# Nanobody mutations against a phage tail assembly protein

The target is a phage tail assembly protein from Hyphomicrobiales.

Target sequence: MNKHDLKYPITVNGATISSVTIRRPNGGDMVAIGDQVAELMKFYSSNAKASQEYVLAEAAAKLSGTGTDLEAIAAKMTPPTSAVFSAMVDIASRLAGLGEAAAELDVTDLQDIAGKALNTGEAPGRGTVETGDA

Starting nanobody, numbered sequentially rather than by an antibody scheme: QLQLVESGGGLVQPGGSLRLSCAASGFTFFFSLDAWVRQPHGKGLEYIATIISVDGSTWYSDSVKGRFTISRDNAKNTLYLQMNSLKPEDTAMYYCAKTKLGLYPDELKTYKGQGTQVTVSS

Backbone model:
Amino acid sequence: MNKHDLKYPITVNGATISSVTIRRPNGGDMVAIGDQVAELMKFYSSNAKASQEYVLAEAAAKLSGTGTDLEAIAAKMTPPTSAVFSAMVDIASRLAGLGEAAAELDVTDLQDIAGKALNTGEAPGRGTVETGDA
Amino acid sequence: QLQLVESGGGLVQPGGSLRLSCAASGFTFFFSLDAWVRQPHGKGLEYIATIISVDGSTWYSDSVKGRFTISRDNAKNTLYLQMNSLKPEDTAMYYCAKTKLGLYPDELKTYKGQGTQVTVSS
């Protein structure tokens, strides 16, 4: 079980929710929300590659003292679609126990909840994998 | 608060091996670019290896490619660097870095640990 303190508390039926408990996904959860998890994984995988290019170019520019067009590299990041936000809401609805209230969360809290929910190893539905070439 | 703690540095002869570890504790996030960055004394930071958390893909600088291996144990929130065939020019302070991936480019934020010293000398 993993606690998350909301940066932006929400009100549900007159009660303020200031924190949630995020559970680890089980097999039934992945049957219910596996497609949403896959949507998020695709989005972050694509944008992680652009982010890697950005970080490496920024560091190289500082070492050489030469400018680099970091805006052009950042423009390669794909903006989030409604499907990405729907996936985060579905994950929070089920794994943070929020149901319909998940749609009331600030986007910052949605991202953090989704990230904590999936921070159990690699993608949900896969066992823990030892890293590296071993 | 996110804390990154490196360990495993030390003094080693040329040709030797070391394995660095970086434990992440506190607030953690899955959607990240994880990296090893080094700083030789009096010089700037150099990214030497990265791993994308989502798909496990790796990148290595030409200076370490074939000699170093980055890996990650997501269940333990630990990042590793296996360093083989060490050379005197690998002498540096080694830092782990974790870049949080946001929804938009201006949301990138990189966290860096305090470092562990690696010294390769006869």

All structures and binding effects here are computed predictions, and experiments might show otherwise.

## Round 1: F30R+L33P

Both mutations lie in the binder's first loop, CDR1. F30 rests against target M41, G115, L118 and N119, and L33 against target Q52 and V55. The variant is predicted to bind less avidly than the starting design, which remains the incumbent.

Neither new residue keeps a lasting contact. The binder shifts, and its D55 loses a hydrogen bond to target S45. Arginine probably suits the largely nonpolar patch poorly, and proline may distort the loop, but their effects cannot be separated.

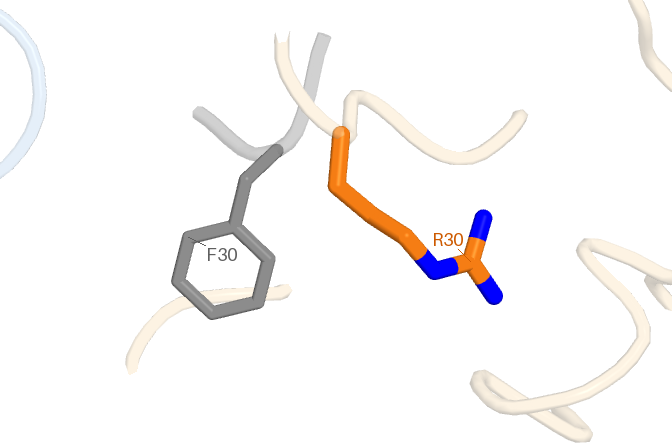
F30R, with the old binder laid onto the new pose and no target residue near enough to draw; in close-ups, old side chains are gray, new ones orange and target residues blue. These views use one predicted model apiece and draw its polar contacts as dashes; the discussion ignores those that don't recur across predictions.

## Round 2: V54S+T99N

Binder V54, in CDR2, lies against the helical target residues M41, Y44 and S45, while T99, in CDR3, grazes target V55. In the prediction, V54S+T99N appears to impair binding severely, and the incumbent stays.

S54 only brushes target S45, and N99 has no stable partner. The pose moves, breaking the bond from binder D55 to S45 and parting binder L108 from target Y54. Losing valine's nonpolar surface is a plausible cause, although T99N may share the blame.

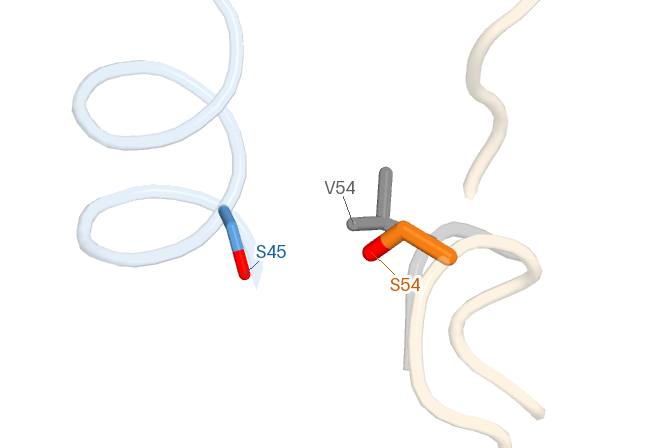
V54S beside target S45, with the old binder laid onto the new pose.

## Round 3: D55Q+E107Y

Binder D55 hydrogen-bonds to target S45, and E107, in CDR3, lightly touches target Q111. The computed effect of the pair is neutral for binding, and neither mutation is kept.

Q55 lies against S45 and bonds to its backbone, while Y107 meets target T108. Binder V54 loses its contact with target M41. These small gains and losses may cancel.

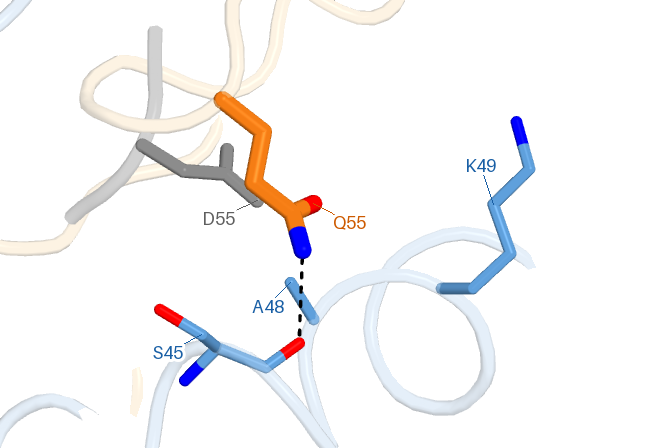
D55Q with target S45, A48 and K49.

## Round 4: D55E

This mutation keeps the charge of binder D55 but lengthens the side chain that bonds to target S45. As a result of D55E, predicted affinity is neither gained nor lost, and the incumbent stands.

E55 merely skims target S45 and A48. Because the hydrogen bond disappears without evident cost, it probably contributes little, as is common for polar groups that water can satisfy equally well.

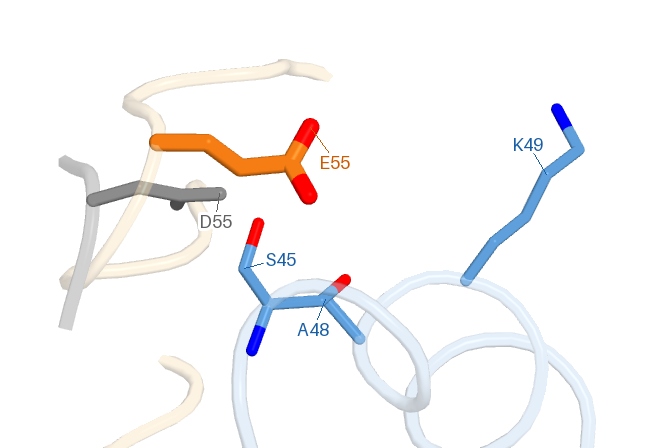
D55E with target S45, A48 and K49.

## Round 5: P105L

Binder P105, in CDR3, sits against target A74 and M77. The P105L variant is expected to bind about as well as the incumbent, so proline stays.

Leucine keeps those partners and also reaches target Y54, but the pose shifts and binder L108 loses that same tyrosine. The contact seems simply to pass from one binder residue to another.

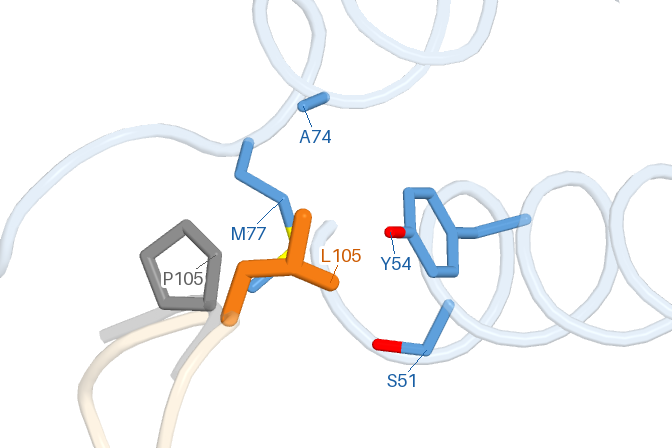
P105L with target S51, Y54, A74 and M77.

## Round 6: T50E+V54Y

Binder T50, at the base of CDR2, hydrogen-bonds to target Q52, and V54 lies against target M41, Y44 and S45. T50E+V54Y appears to impair modelled binding greatly and is dropped.

The variant cannot be placed on the target with confidence, so its contacts are unknown. Tyrosine may be too bulky for the space beside the helix, or glutamate may bury an unpaired charge.

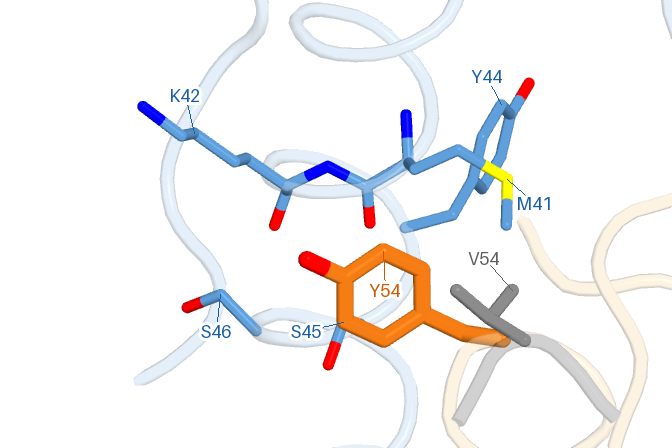
V54Y, with the variant laid onto the earlier design's pose, beside target M41, K42, Y44, S45 and S46.

## Round 7: F27Y

Binder F27, early in CDR1, makes no persistent contact with the target. The predicted effect of adding a hydroxyl is neutral for binding, and the incumbent is unchanged.

Y27 also finds no partner, which probably explains the tolerance. The pose adjusts and brings binder L108 against target M77, without clear benefit.

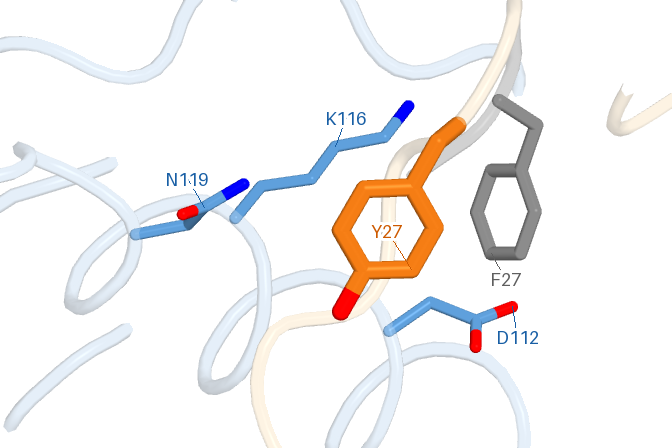
F27Y with target D112, K116 and N119.

## Round 8: L33S+W59G

Binder L33 contacts target Q52 and V55, and W59, at the end of CDR2, covers L56 on the same target helix. As a result of L33S+W59G, predicted affinity is lost, and both mutations are discarded.

S33 scarcely reaches Q52, and G59 holds no contact. Both mutations strip nonpolar surface from the face that meets this helix, which likely accounts for the loss, in unknown proportions.

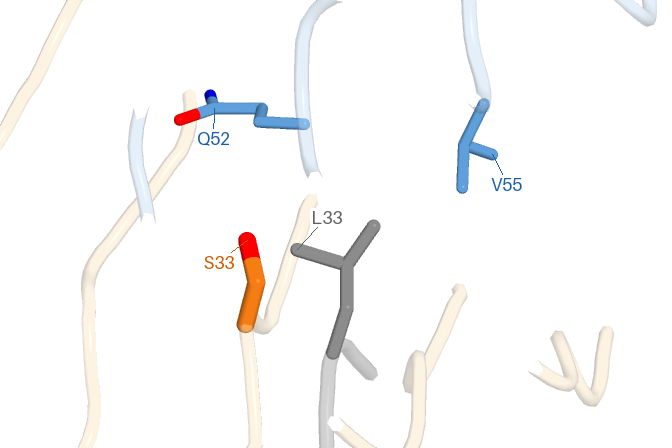
L33S with target Q52 and V55.

## Round 9: I52F

Binder I52, in CDR2, touches the small side chain of target A48. The I52F variant is predicted to bind more avidly than the incumbent and takes its place.

F52 extends along target Y44, S45 and A48, suggesting that the ring fills room that isoleucine leaves empty. The binder also resettles: its T28 gains a backbone hydrogen bond to target N119, its L33 meets S51, and its Y47 bonds to Q52. Meanwhile Y47 leaves target V55 and A59, and binder V54 leaves S45. Part of the benefit may come from this wider rearrangement.

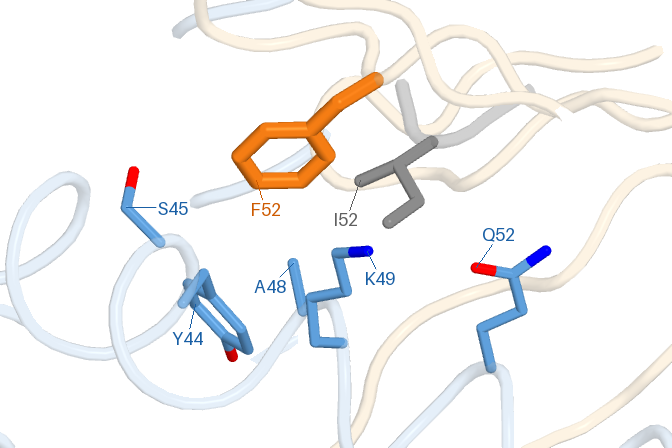
I52F with target Y44, S45, A48, K49 and Q52.

## Round 10: F29Y+L108N

In the incumbent, now carrying I52F, F29 of CDR1 grazes target G115 and N119, while L108 of CDR3 rests on target S51, Y54 and V55. F29Y+L108N appears to improve computed binding, and both mutations are carried forward.

Y29 lies along target Q111, D112 and G115 and hydrogen-bonds to the Q111 backbone. Binder F31 also gains G115. N108 retains only V55, and binder E107 loses a bond to Q111. The tyrosine's contacts plausibly outweigh these losses, but neither mutation is tested alone.

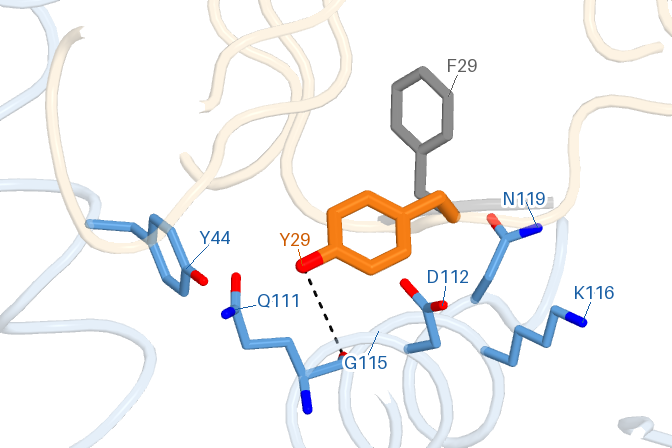
F29Y with target Y44, Q111, D112, G115, K116 and N119.

## Round 11: T50Q+W59Y

Binder T50 touches and hydrogen-bonds to target Q52, while W59 now lies over target A48, K49 and Q52. The predicted effect of the pair is unfavorable for binding, and the incumbent holds.

Q50 makes only glancing contact with target Q52 and V55, and Y59 settles on Q52 and L56. Binder Y47 regains target V55 and A59 but also gives up its bond to Q52. A poorer fit around Q52 is a possible cause, whether from the longer glutamine or the smaller ring.

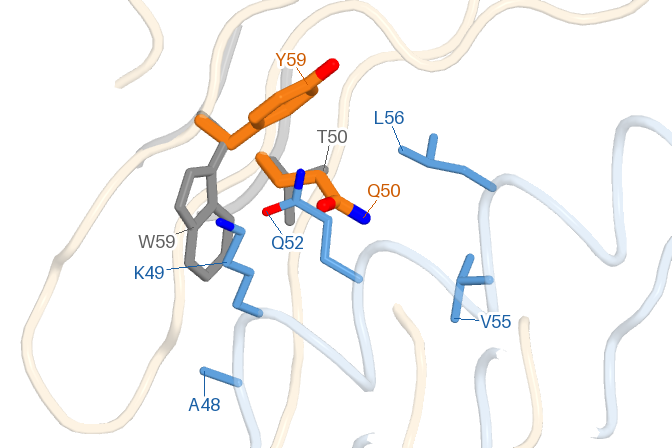
T50Q+W59Y with target A48, K49, Q52, V55 and L56.

## Round 12: G102Y+Y104F

In the binder's CDR3, G102 brushes target Y44 and Q111, and Y104 leans on P80 in a target loop. As a result of G102Y+Y104F, predicted affinity is gained, and the variant becomes the incumbent.

Y102 lies against target Q111 and D112 and hydrogen-bonds to the latter. F104 keeps P80 and adds target F85. Each ring seems matched to its surroundings, with a hydroxyl beside the carboxylate and none in the nonpolar patch. The pose shifts, and binder Y47 and T50 lose their bonds to target Q52, so those bonds appear dispensable here.

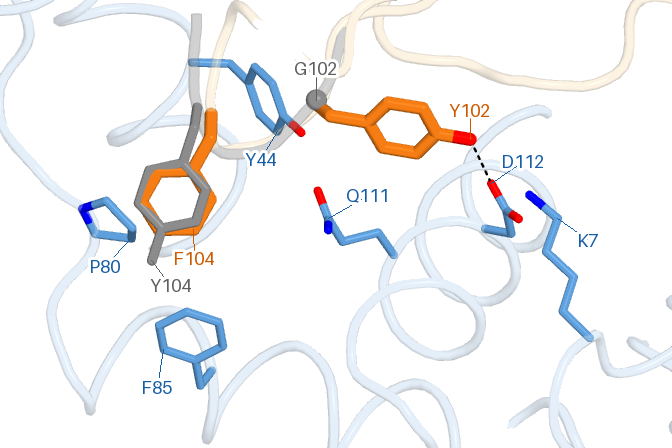
G102Y+Y104F with target K7, Y44, P80, F85, Q111 and D112.

## Round 13: W59T

In this incumbent, binder W59 covers target Q52 and L56. The W59T variant is expected to bind less avidly, so tryptophan stays.

T59 touches and hydrogen-bonds to Q52, and binder T50 recovers its own bond there, but position 59 no longer reaches L56. The added bonds apparently cannot replace the broad indole surface. Rounds 8 and 11, which also shrink this residue, agree with that reading.

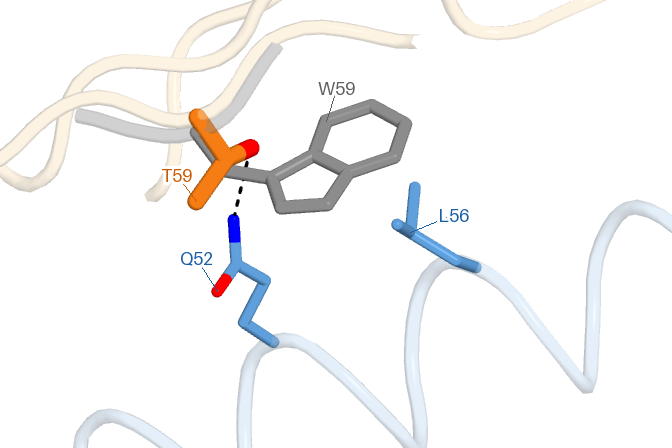
W59T with target Q52 and L56.

## Round 14: Y102G+P105I

Binder Y102 contacts target Q111 and bonds to D112, while P105 now rests on target Y54 and M77. Y102G+P105I appears to impair predicted binding and is not retained.

G102 only skims target Y44 and Q111, and I105 keeps Y54 while exchanging M77 for A74. In the shifted pose, binder L103 loses target P80 and V84. Removal of the tyrosine is the likelier cause, since position 105 accepts leucine in round 5, but isoleucine is never tested alone.

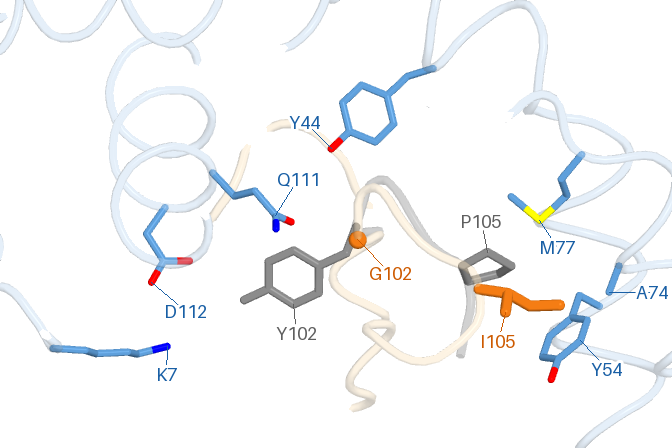
Y102G+P105I with target K7, Y44, Y54, A74, M77, Q111 and D112.

## Round 15: L103I

Binder L103 nestles among target F43, Y44, P80, V84, F85, M88 and Q111, with a backbone hydrogen bond to Q111. The modelled effect of L103I is neutral for binding, and leucine stays.

I103 preserves the bond and most of the packing, though not Y44 or V84, and binder L101 also stops packing against Y44. This mostly hydrophobic pocket seems to tolerate different branching when size and character are conserved.

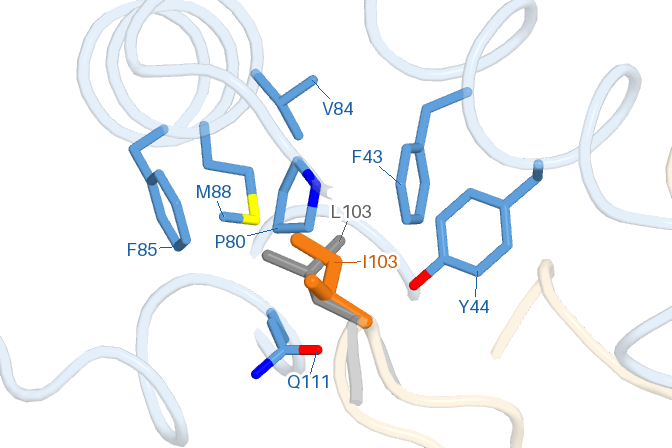
L103I with target F43, Y44, P80, V84, F85, M88 and Q111.

## Round 16: L101N

Binder L101, in CDR3, presses against target Y44 and S51 and makes a backbone hydrogen bond to Y44. As a result of L101N, a great deal of predicted affinity is lost, and the incumbent remains.

N101 has only faint contact with target Y44, S51 and Q111. Binder Y29 loses target G115, and binder K100 comes close to the like-charged target K7. Asparagine is not much smaller than leucine, so the likely problem is a polar amide in a site that favors hydrocarbon.

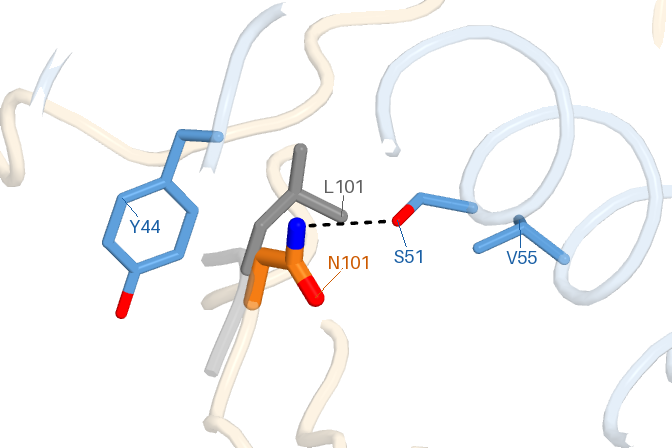
L101N with target Y44, S51 and V55.

## Round 17: F30T+F31V

Binder F30 lies on target M41, L118 and N119 and shares a backbone-to-backbone hydrogen bond with G115. Its neighbor F31 contacts target L40, Y44, G115 and L118. The variant is predicted to bind far less avidly than the incumbent and is set aside.

T30 just grazes target G115 and K116, and V31 keeps only Y44. Backbone bonds from binder T28 to target N119 and from binder L101 to Y44 also vanish. The small side chains probably cannot bridge the target helices as the rings do, loosening neighboring contacts too.

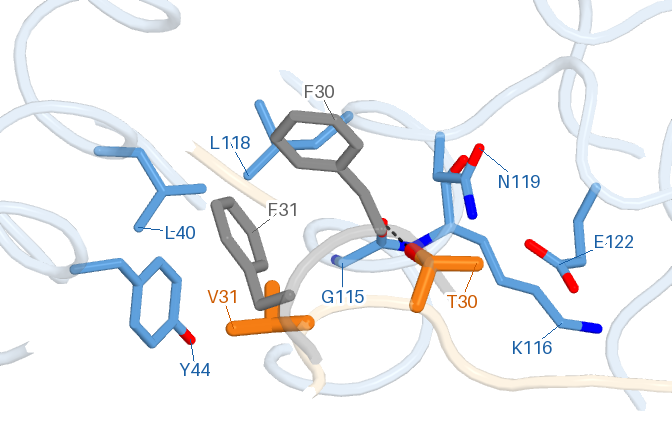
F30T+F31V with target L40, Y44, G115, K116, L118, N119 and E122.

## The final design: F29Y+I52F+G102Y+Y104F+L108N

The best design overall is the incumbent from round 12. It is predicted to bind far better than the start, and its interface is modelled with confidence.

Final sequence: QLQLVESGGGLVQPGGSLRLSCAASGFTYFFSLDAWVRQPHGKGLEYIATIFSVDGSTWYSDSVKGRFTISRDNAKNTLYLQMNSLKPEDTAMYYCAKTKLYLFPDENKTYKGQGTQVTVSS

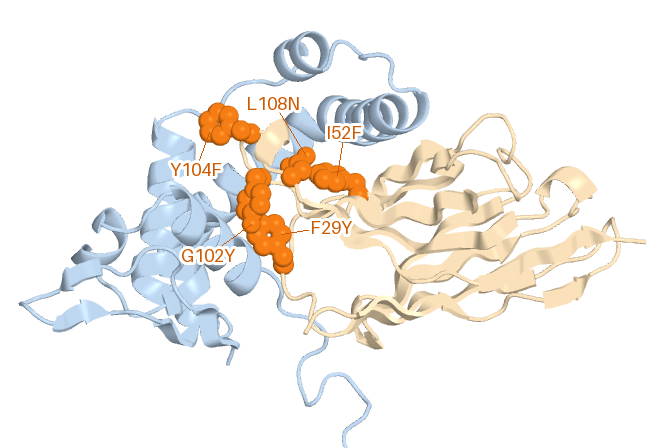
The whole final complex, with the target pale blue, the binder pale orange and the side chains that differ from the start as orange spheres.

## What this target wants from a binder

The predictions favor broad nonpolar coverage of the target's helices. In CDR1, this means aromatic rings at binder positions 30 and 31, against target L40, M41, Y44 and L118. Along the target stretch from Y44 to L56, they favor phenylalanine at binder position 52, tryptophan at 59 and leucine at 101, each supported by a single mutation. Binder L33 and V54 also seem worth keeping, though that evidence comes from pairs. The pocket around target F43, F85 and M88 accepts leucine or isoleucine at binder position 103, with F104 alongside.

Near target Q111 and D112, the favored designs place tyrosines at binder positions 29 and 102, each introduced with another mutation. In the final model both rings lie against the target, Y102 hydrogen-bonds to D112, and binder K100 forms a salt bridge with the same aspartate.

Binder positions 27, 55, 105 and 107 appear to tolerate some change without benefit. The predictions disfavor shrinking the aromatic anchors, putting polar or charged groups in place of nonpolar contacts, and combining a charge at binder position 50 with a bulky ring at 54. They also weigh against giving up packing in exchange for hydrogen bonds to target Q52.